The target is a carboxypeptidase regulatory-like domain-containing protein from a Planctomycetaceae bacterium.

Target sequence: MANSKTRYCSHTGLALAALAMLFAQGCHKSEVQLGAVQGEVTLDGQPLADATVRFIPTAGGRTAFGRTDTKGHYKMLYSASASGALVGSMRVEITTGDPDAPTPTEKVPAKYNVSSELTAEVGSKSNVLDFPLTSK

Starting minibinder sequence: SEELKKEIAKIVDDMRELSEKMVKKMKELVKEHGGDPELAKIVRRIQQFAMRFFYEAFVFLQNA

The predicted pose of the binder on its target:
């Protein structure tokens, strides 16, 4: 009698773990580790406002992105429900250009976006990652 | 409700990922047609609109 209850209790624990995995199945990214990321972007020593920062995991997975404010500060967003970026190595792209302007212009050289040489490493806790860019 | 918020967030996430694929394809098409600078400007503008839209949508949903 006690053995049957004990065995069922053990399988109940496994069933709950399986059910949790089924919920995570609908949200594939729920098994990933995220690190919080913020920092500042400058161009020639001046804050670079209204820039988009993309963190592209080199091992694959979802790109995170952020936008700089008027002081050049950004915070990465992973999804509509989670901030940060995947833990790991990142290729970083930084772009500018006001889409509302009649002729939006990229202020940042190609070596920081289309041909990006920028990298970052995201750890599992808080990350402060600054990008001091040059227009040369 | 929390469940409805999660359903809306999933829709927004799926659309953001689709927009990334759309922009990537448009850039490939511009490259295949000789890198037309006028089309490249249009694609850049589309990308910047999309990125601003989804960034603001993410912020709103995370703060809701």

However plausible they look, the structures and binding effects below are all computed predictions, not measurements.

When introduced into this binder, tyrosine in place of Phe54 has no predicted effect on binding to the target. Either ring reaches from the binder's second helix to rest against the target's Phe65. The added hydroxyl finds no steady partner, which probably explains why it earns nothing. The starting design remains the running best.

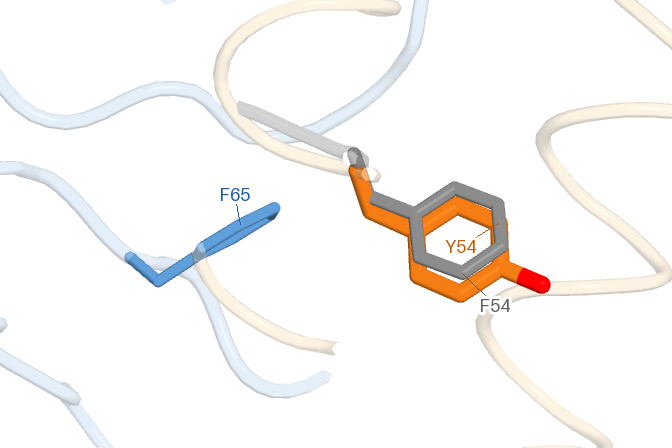
Tyrosine (orange) in place of the binder's Phe54 (gray), with the target's Phe65 in blue. These views use one predicted model apiece and draw its polar contacts as dashes; only those that persist from model to model count as bonds in the text.

With tryptophan in place of Gln48, the computed affinity of the binder for the target falls. This second-helix glutamine hydrogen bonds to the target's Thr95 and touches its Pro99, while tryptophan keeps the proline contact and bonds to the target's Gly97 backbone instead. The neighbors suffer: binder Arg45 loses its hydrogen bond to Pro99, binder Phe49 comes off that proline, and binder Arg52 loses its salt bridge to target Asp98. I suspect the bulky indole unsettles the fit along this loop.

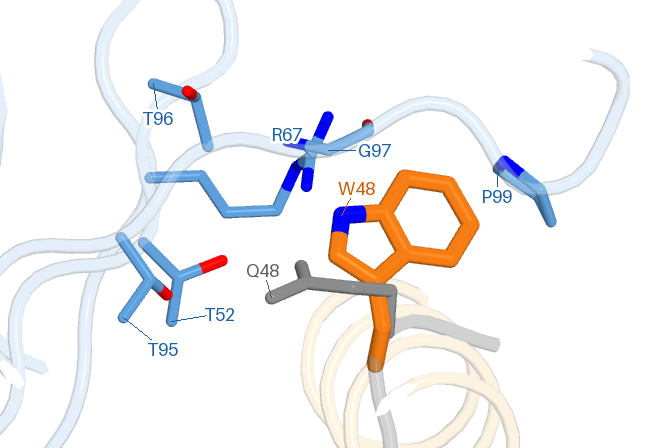
Tryptophan in place of Gln48, with target residues including Thr95, Gly97 and Pro99.

The mutant with glutamine in place of Tyr55 is expected to bind the target less avidly than the running best. From the second helix, the tyrosine spreads across the target's Phe65, Gly66, Arg67 and Leu77, and glutamine falls short of the leucine. Salt bridges also shift, with binder Arg52 trading target Asp100 for Asp50 and binder Glu56 pairing with target Arg67. They apparently cannot make up for a broad ring lying on the strand.

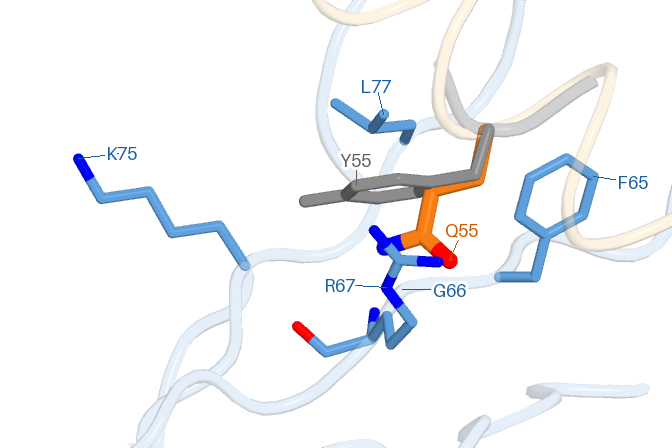
Glutamine in place of Tyr55, with the target's Phe65, Gly66, Arg67 and Leu77.

The way I read the prediction, methionine in place of Gln62 is a non-event for binding. Near the end of the second helix, glutamine hydrogen bonds to the target's Ser83 and to the backbone of its Ser79 and Ala82. Methionine gives that up for nonpolar contact with target Leu77, Ala80, Ser81 and Ala82. The trade looks even, and glutamine stays.

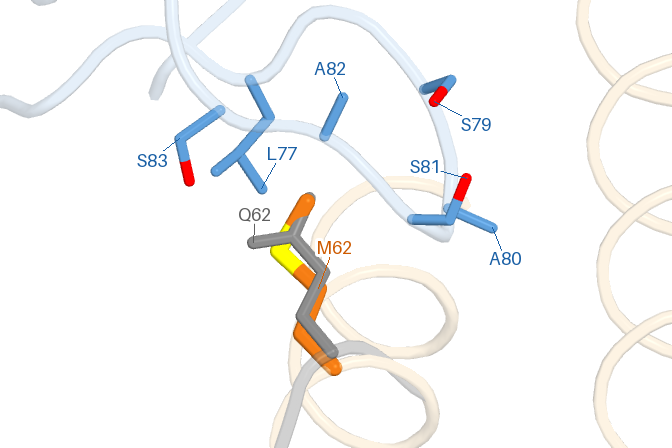
Methionine in place of Gln62, with the target's Leu77 and Ser79 through Ser83.

Introducing glutamate in place of Lys41 improves modelled binding to the target. The lysine, on the second helix, has no lasting contact with the target, whereas glutamate leans on its Pro104. A helical turn away, binder Arg45 leaves that proline and gains a hydrogen bond to the target's Thr103 backbone. Perhaps having an acidic neighbor helps position the arginine. This design becomes the running best.

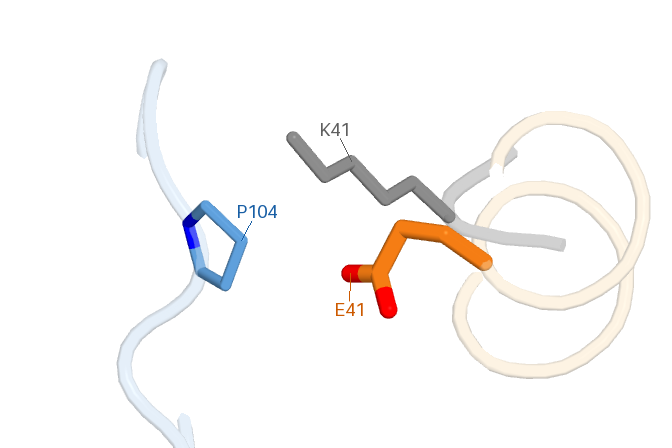
Glutamate in place of Lys41, with the target's Pro104.

With isoleucine in place of Leu61, predicted affinity stays where it was. Both isomers touch the target's Ala80 from the end of the second helix. So modest a hydrophobic contact seems indifferent to where the side chain branches, and leucine is kept.

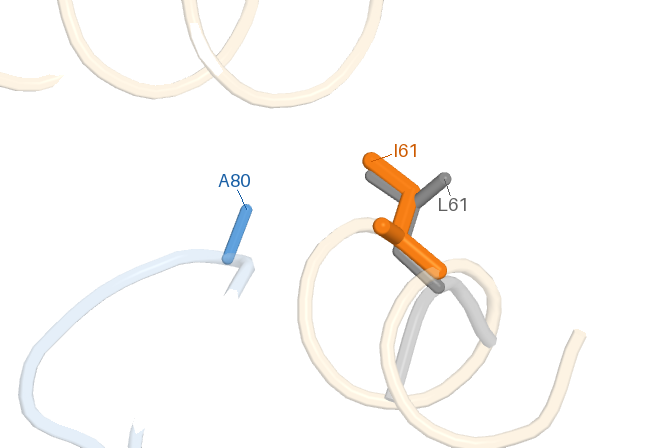
Isoleucine in place of Leu61, with the target's Ala80.

The design with methionine in place of Phe49 should, by prediction, bind much as the running best does. The second-helix phenylalanine covers the target's Pro99 and Asp100. Methionine reaches only the proline, against which binder Arg45 now settles too. Keeping that proline covered may be all this position needs to do, but the replacement is not carried forward.

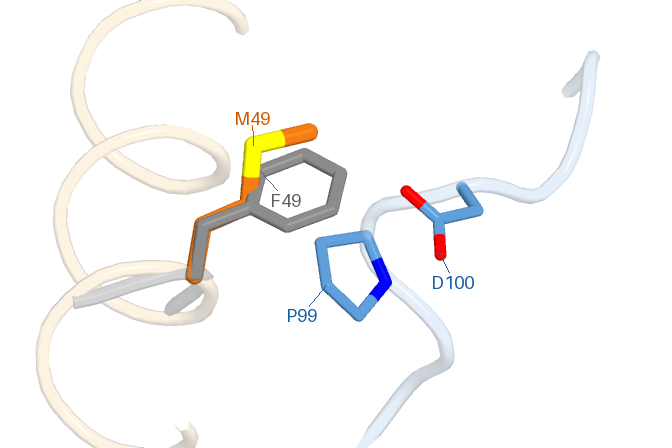
Methionine in place of Phe49, with the target's Pro99 and Asp100.

As I see it, methionine in place of Arg52 is neutral for computed binding. This second-helix arginine forms a salt bridge with the target's Asp98 and lies against its Pro99, but it also sits near the positive charge of target Arg67. Methionine simply nestles against Arg67 and Pro99. Losing an attraction and a repulsion together plausibly cancels out, and the running best keeps its arginine.

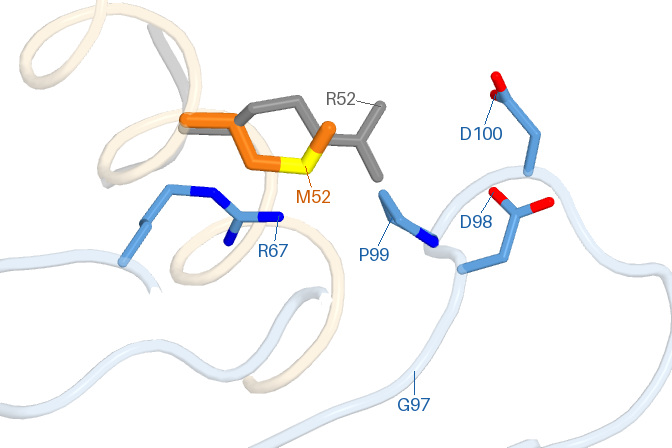
Methionine in place of Arg52, with target residues including Arg67, Asp98 and Pro99.

When introduced into this binder, histidine in place of Glu20 is predicted to impair binding. The glutamate, on the first helix, makes a salt bridge with the target's Arg54. Histidine, largely uncharged at neutral pH, only grazes that arginine and target Thr63, and a separate bridge from binder Arg44 to target Glu106 also disappears. The likely problem is giving up charge pairing with no firm contact in return.

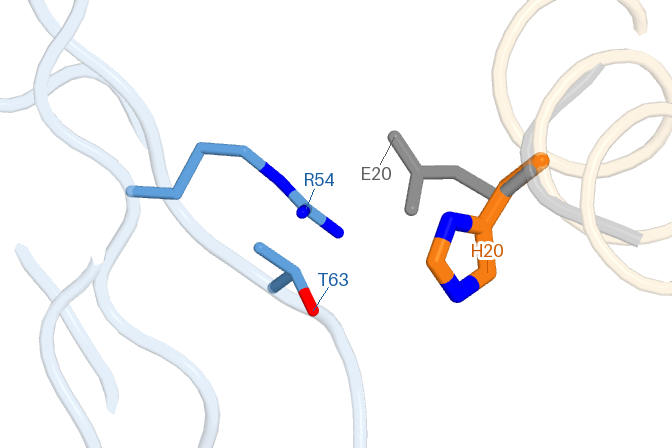
Histidine in place of Glu20, with the target's Arg54 and Thr63.

With phenylalanine in place of Met51, the binder's modelled affinity holds about steady. Either side chain extends from the second helix onto the target's Thr52 and Arg54, so this patch of strand appears to accept a ring as readily as a flexible chain. Among the shifts elsewhere, binder Glu56 gains a salt bridge to target Arg67 while binder Arg44 loses its bridge to target Glu106. Methionine stays.

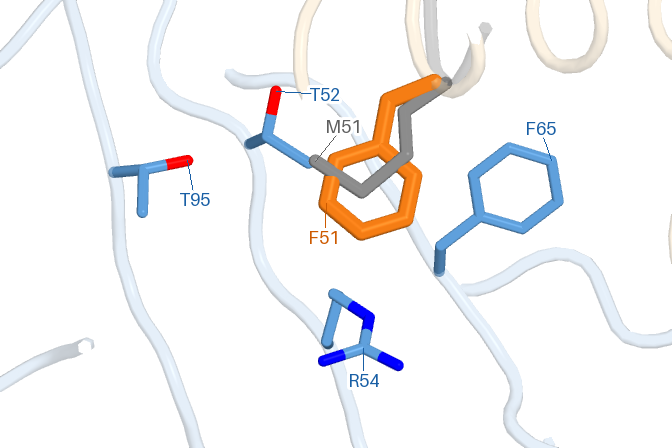
Phenylalanine in place of Met51, with the target's Thr52, Arg54, Phe65 and Thr95.

The mutant carrying asparagine in place of Tyr55 is expected to bind less tightly than the running best. Asparagine still meets the target's Phe65 but loses its Gly66, Arg67 and Leu77. Glycine leaves a strand's backbone exposed, which suits a flat aromatic ring. Taken with the glutamine result, this suggests that a smaller polar amide cannot cover that surface adequately.

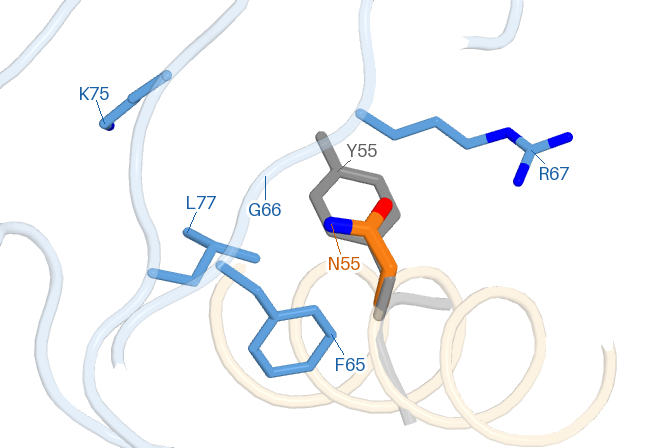
Asparagine in place of Tyr55, with the target's Phe65, Gly66, Arg67 and Leu77.

The way I see it, aspartate in place of Glu17 is a gain for predicted binding. The first-helix glutamate both lies along the target's Arg62 and pairs with its charge. Aspartate keeps just the salt bridge, and binder Asp13 loses its own bridge to that arginine. The shorter acid may hold the arginine in a better position, though the contacts alone don't explain the gain. Asp17 joins Glu41 in the running best.

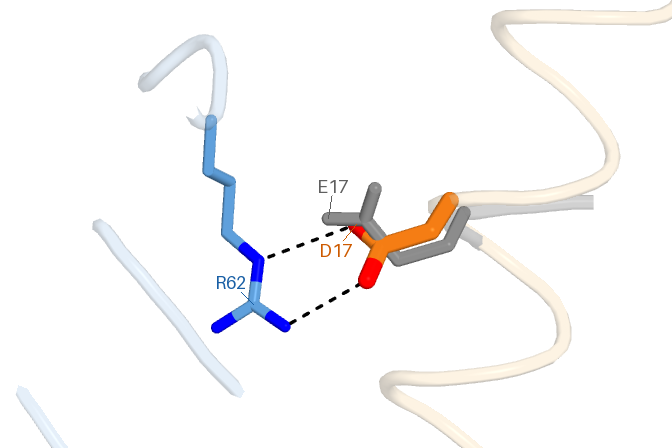
Aspartate in place of Glu17, with the target's Arg62.

Put into this binder, tyrosine in place of Arg16 improves computed binding. The first-helix arginine touches the target's Arg62 and Phe65 and hydrogen bonds to the backbone of its Thr63 and Tyr78, at the price of putting a positive charge beside Arg62. Tyrosine preserves those contacts apart from the bond to Tyr78, a residue that binder Phe58 now touches. Relieving the repulsion while still filling the site is the likeliest explanation. Tyr16 is carried forward.

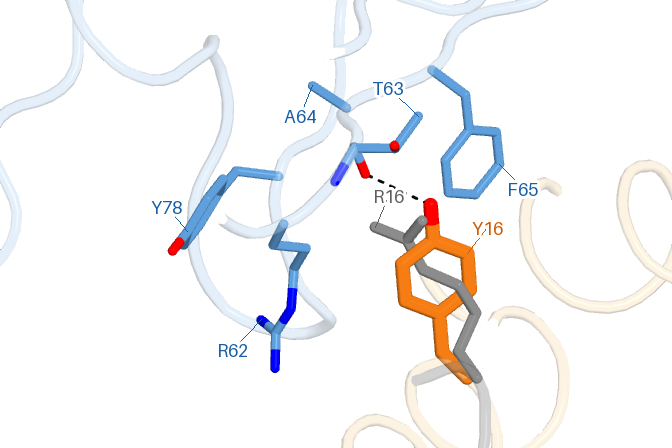
Tyrosine in place of Arg16, with the target's Arg62, Thr63, Phe65 and Tyr78.

With leucine in place of Phe49, expected affinity is essentially unchanged. Like methionine earlier, leucine holds on to the target's Pro99 and lets go of its Asp100. That strengthens the case that a fair-sized hydrophobic side chain is enough here, aromatic or not. The running best retains phenylalanine.

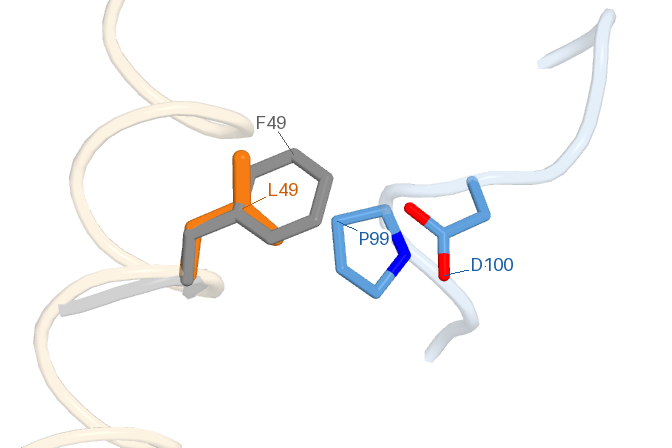
Leucine in place of Phe49, with the target's Pro99 and Asp100.

The design with methionine in place of Glu41 is predicted to bind about as avidly as the running best. Methionine merely brushes the target's Pro104, and binder Arg45 loses its hydrogen bond to the target's Thr103 backbone. Since that costs nothing evident, the earlier gain here may owe more to removing lysine than to anything specific to glutamate. Glu41 stays all the same.

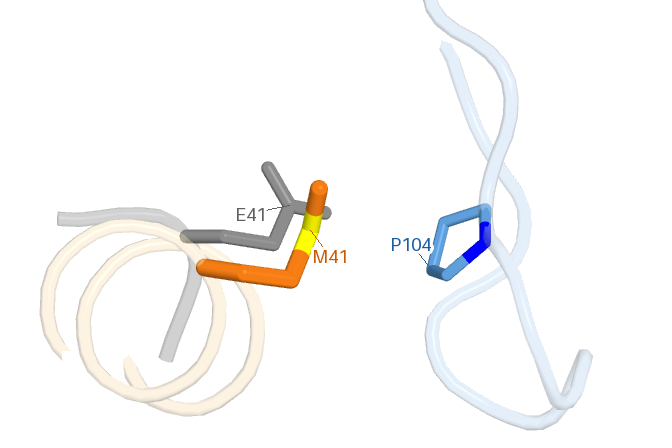
Methionine in place of Glu41, with the target's Pro104.

To my eye, histidine in place of Arg52 is a non-event for modelled binding. The arginine's salt bridge to target Asp98 and backbone hydrogen bond to target Gly97 both go, and binder Arg45 no longer rests on target Pro99. Histidine itself still touches that proline, and it hydrogen bonds to the target's Arg67, where like charges had faced each other. Gains and losses again seem to balance, so the replacement is dropped.

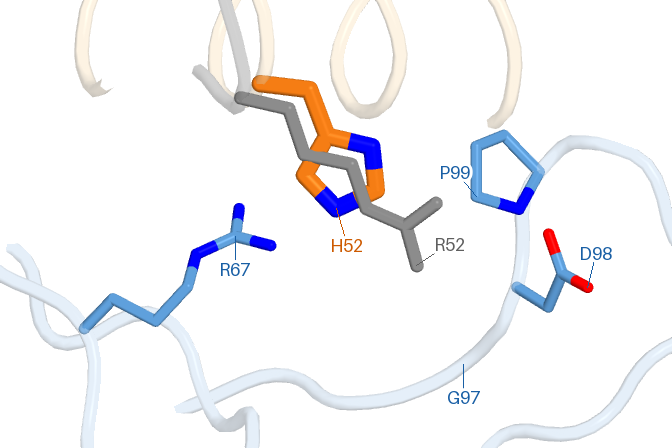
Histidine in place of Arg52, with the target's Arg67, Gly97, Asp98 and Pro99.

When introduced into this binder, leucine in place of Tyr16 severely impairs predicted binding. Leucine touches only the target's Phe65, losing both the contact with its Arg62 and the hydrogen bond to its Thr63 backbone. Binder Met51 also parts from target Arg54, and binder Phe58 from target Tyr78, although binder Asp13 regains its bridge to Arg62. Leucine is as uncharged as tyrosine, so I infer that this position also needs reach and a hydrogen bond donor, which arginine and tyrosine both supply.

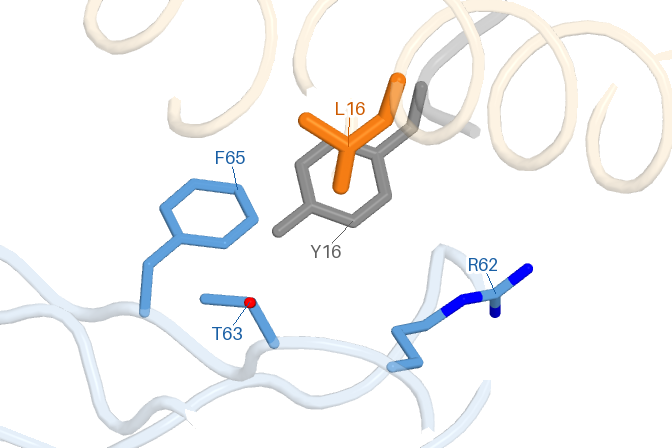
Leucine in place of Tyr16, with the target's Arg62, Thr63 and Phe65.

With methionine in place of Leu61, computed affinity remains about level. Methionine sits against the target's Ala80 as leucine does, and binder Val12 now meets that alanine too, without evident benefit. As with isoleucine, one nonpolar side chain seems as good as another, and leucine stays.

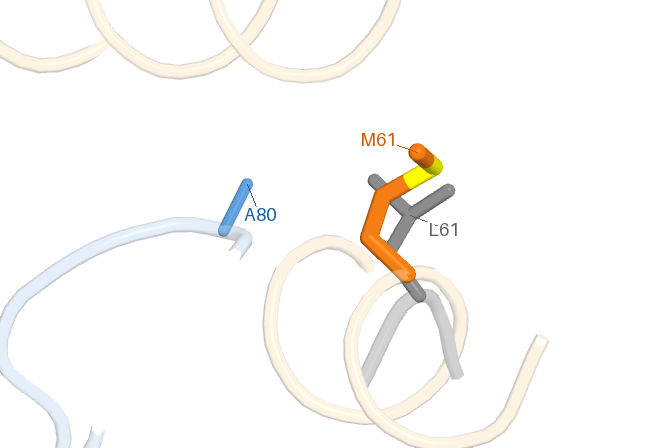
Methionine in place of Leu61, with the target's Ala80.

The mutant with aspartate in place of Glu20 is expected to bind much like the running best. The shorter acid gives up the salt bridge to the target's Arg54 and hydrogen bonds to the side chain and backbone of its Thr63. Meanwhile binder Asp13 gains a salt bridge and a hydrogen bond with target Arg62, and binder Lys24 bonds to the target's Gly61 backbone. Unlike histidine, aspartate appears to repay the lost bridge with other polar contacts. Glutamate is kept.

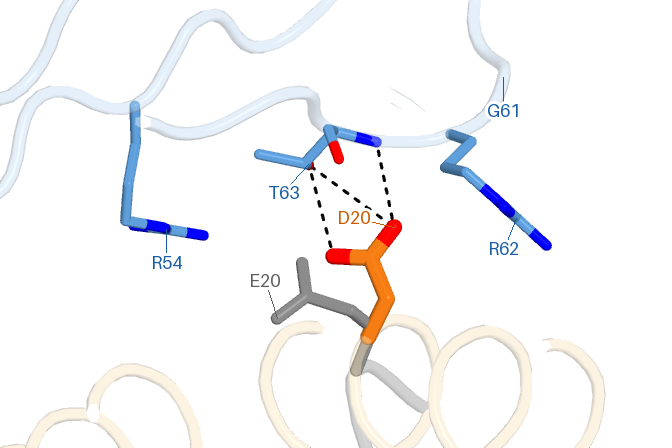
Aspartate in place of Glu20, with the target's Arg54, Gly61, Arg62 and Thr63.

The best design overall combines tyrosine in place of Arg16, aspartate in place of Glu17 and glutamate in place of Lys41. It is predicted to bind far better than the starting design, and its interface is modelled with confidence.

Its sequence: SEELKKEIAKIVDDMYDLSEKMVKKMKELVKEHGGDPELAEIVRRIQQFAMRFFYEAFVFLQNA

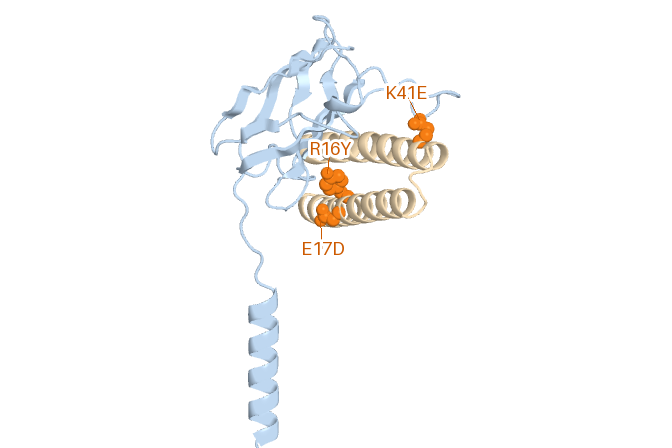
The whole final complex, with the target in pale blue, the binder in pale orange and the side chains that differ from the start as orange spheres.

For this target, the predictions favor aromatic cover around its Phe65, with acids facing the nearby arginines. Binder positions 16 and 55 show the clearest demands. Position 16 does best with tyrosine, which is long, uncharged and able to hydrogen bond to the target's Thr63 backbone, while position 55 favors a broad ring spanning the strand and reaching target Leu77. Binder Phe54 and Phe58 complete this patch, though the latter is never varied. Aspartate is preferred at position 17, opposite target Arg62, and either acid serves at position 20.

Along the target's loop from Thr96 to Pro104, the models rely on backbone hydrogen bonds from binder Arg45 and Gln48, and they favor glutamate or methionine over lysine at position 41. There is more freedom elsewhere: binder positions 49, 51 and 61 accept the hydrophobic alternatives tried, and positions 52 and 62 can trade polar contacts for nonpolar ones. The predictions argue against a short aliphatic side chain at 16 above all, and also against small amides at 55, histidine at 20 and the bulk of tryptophan at 48.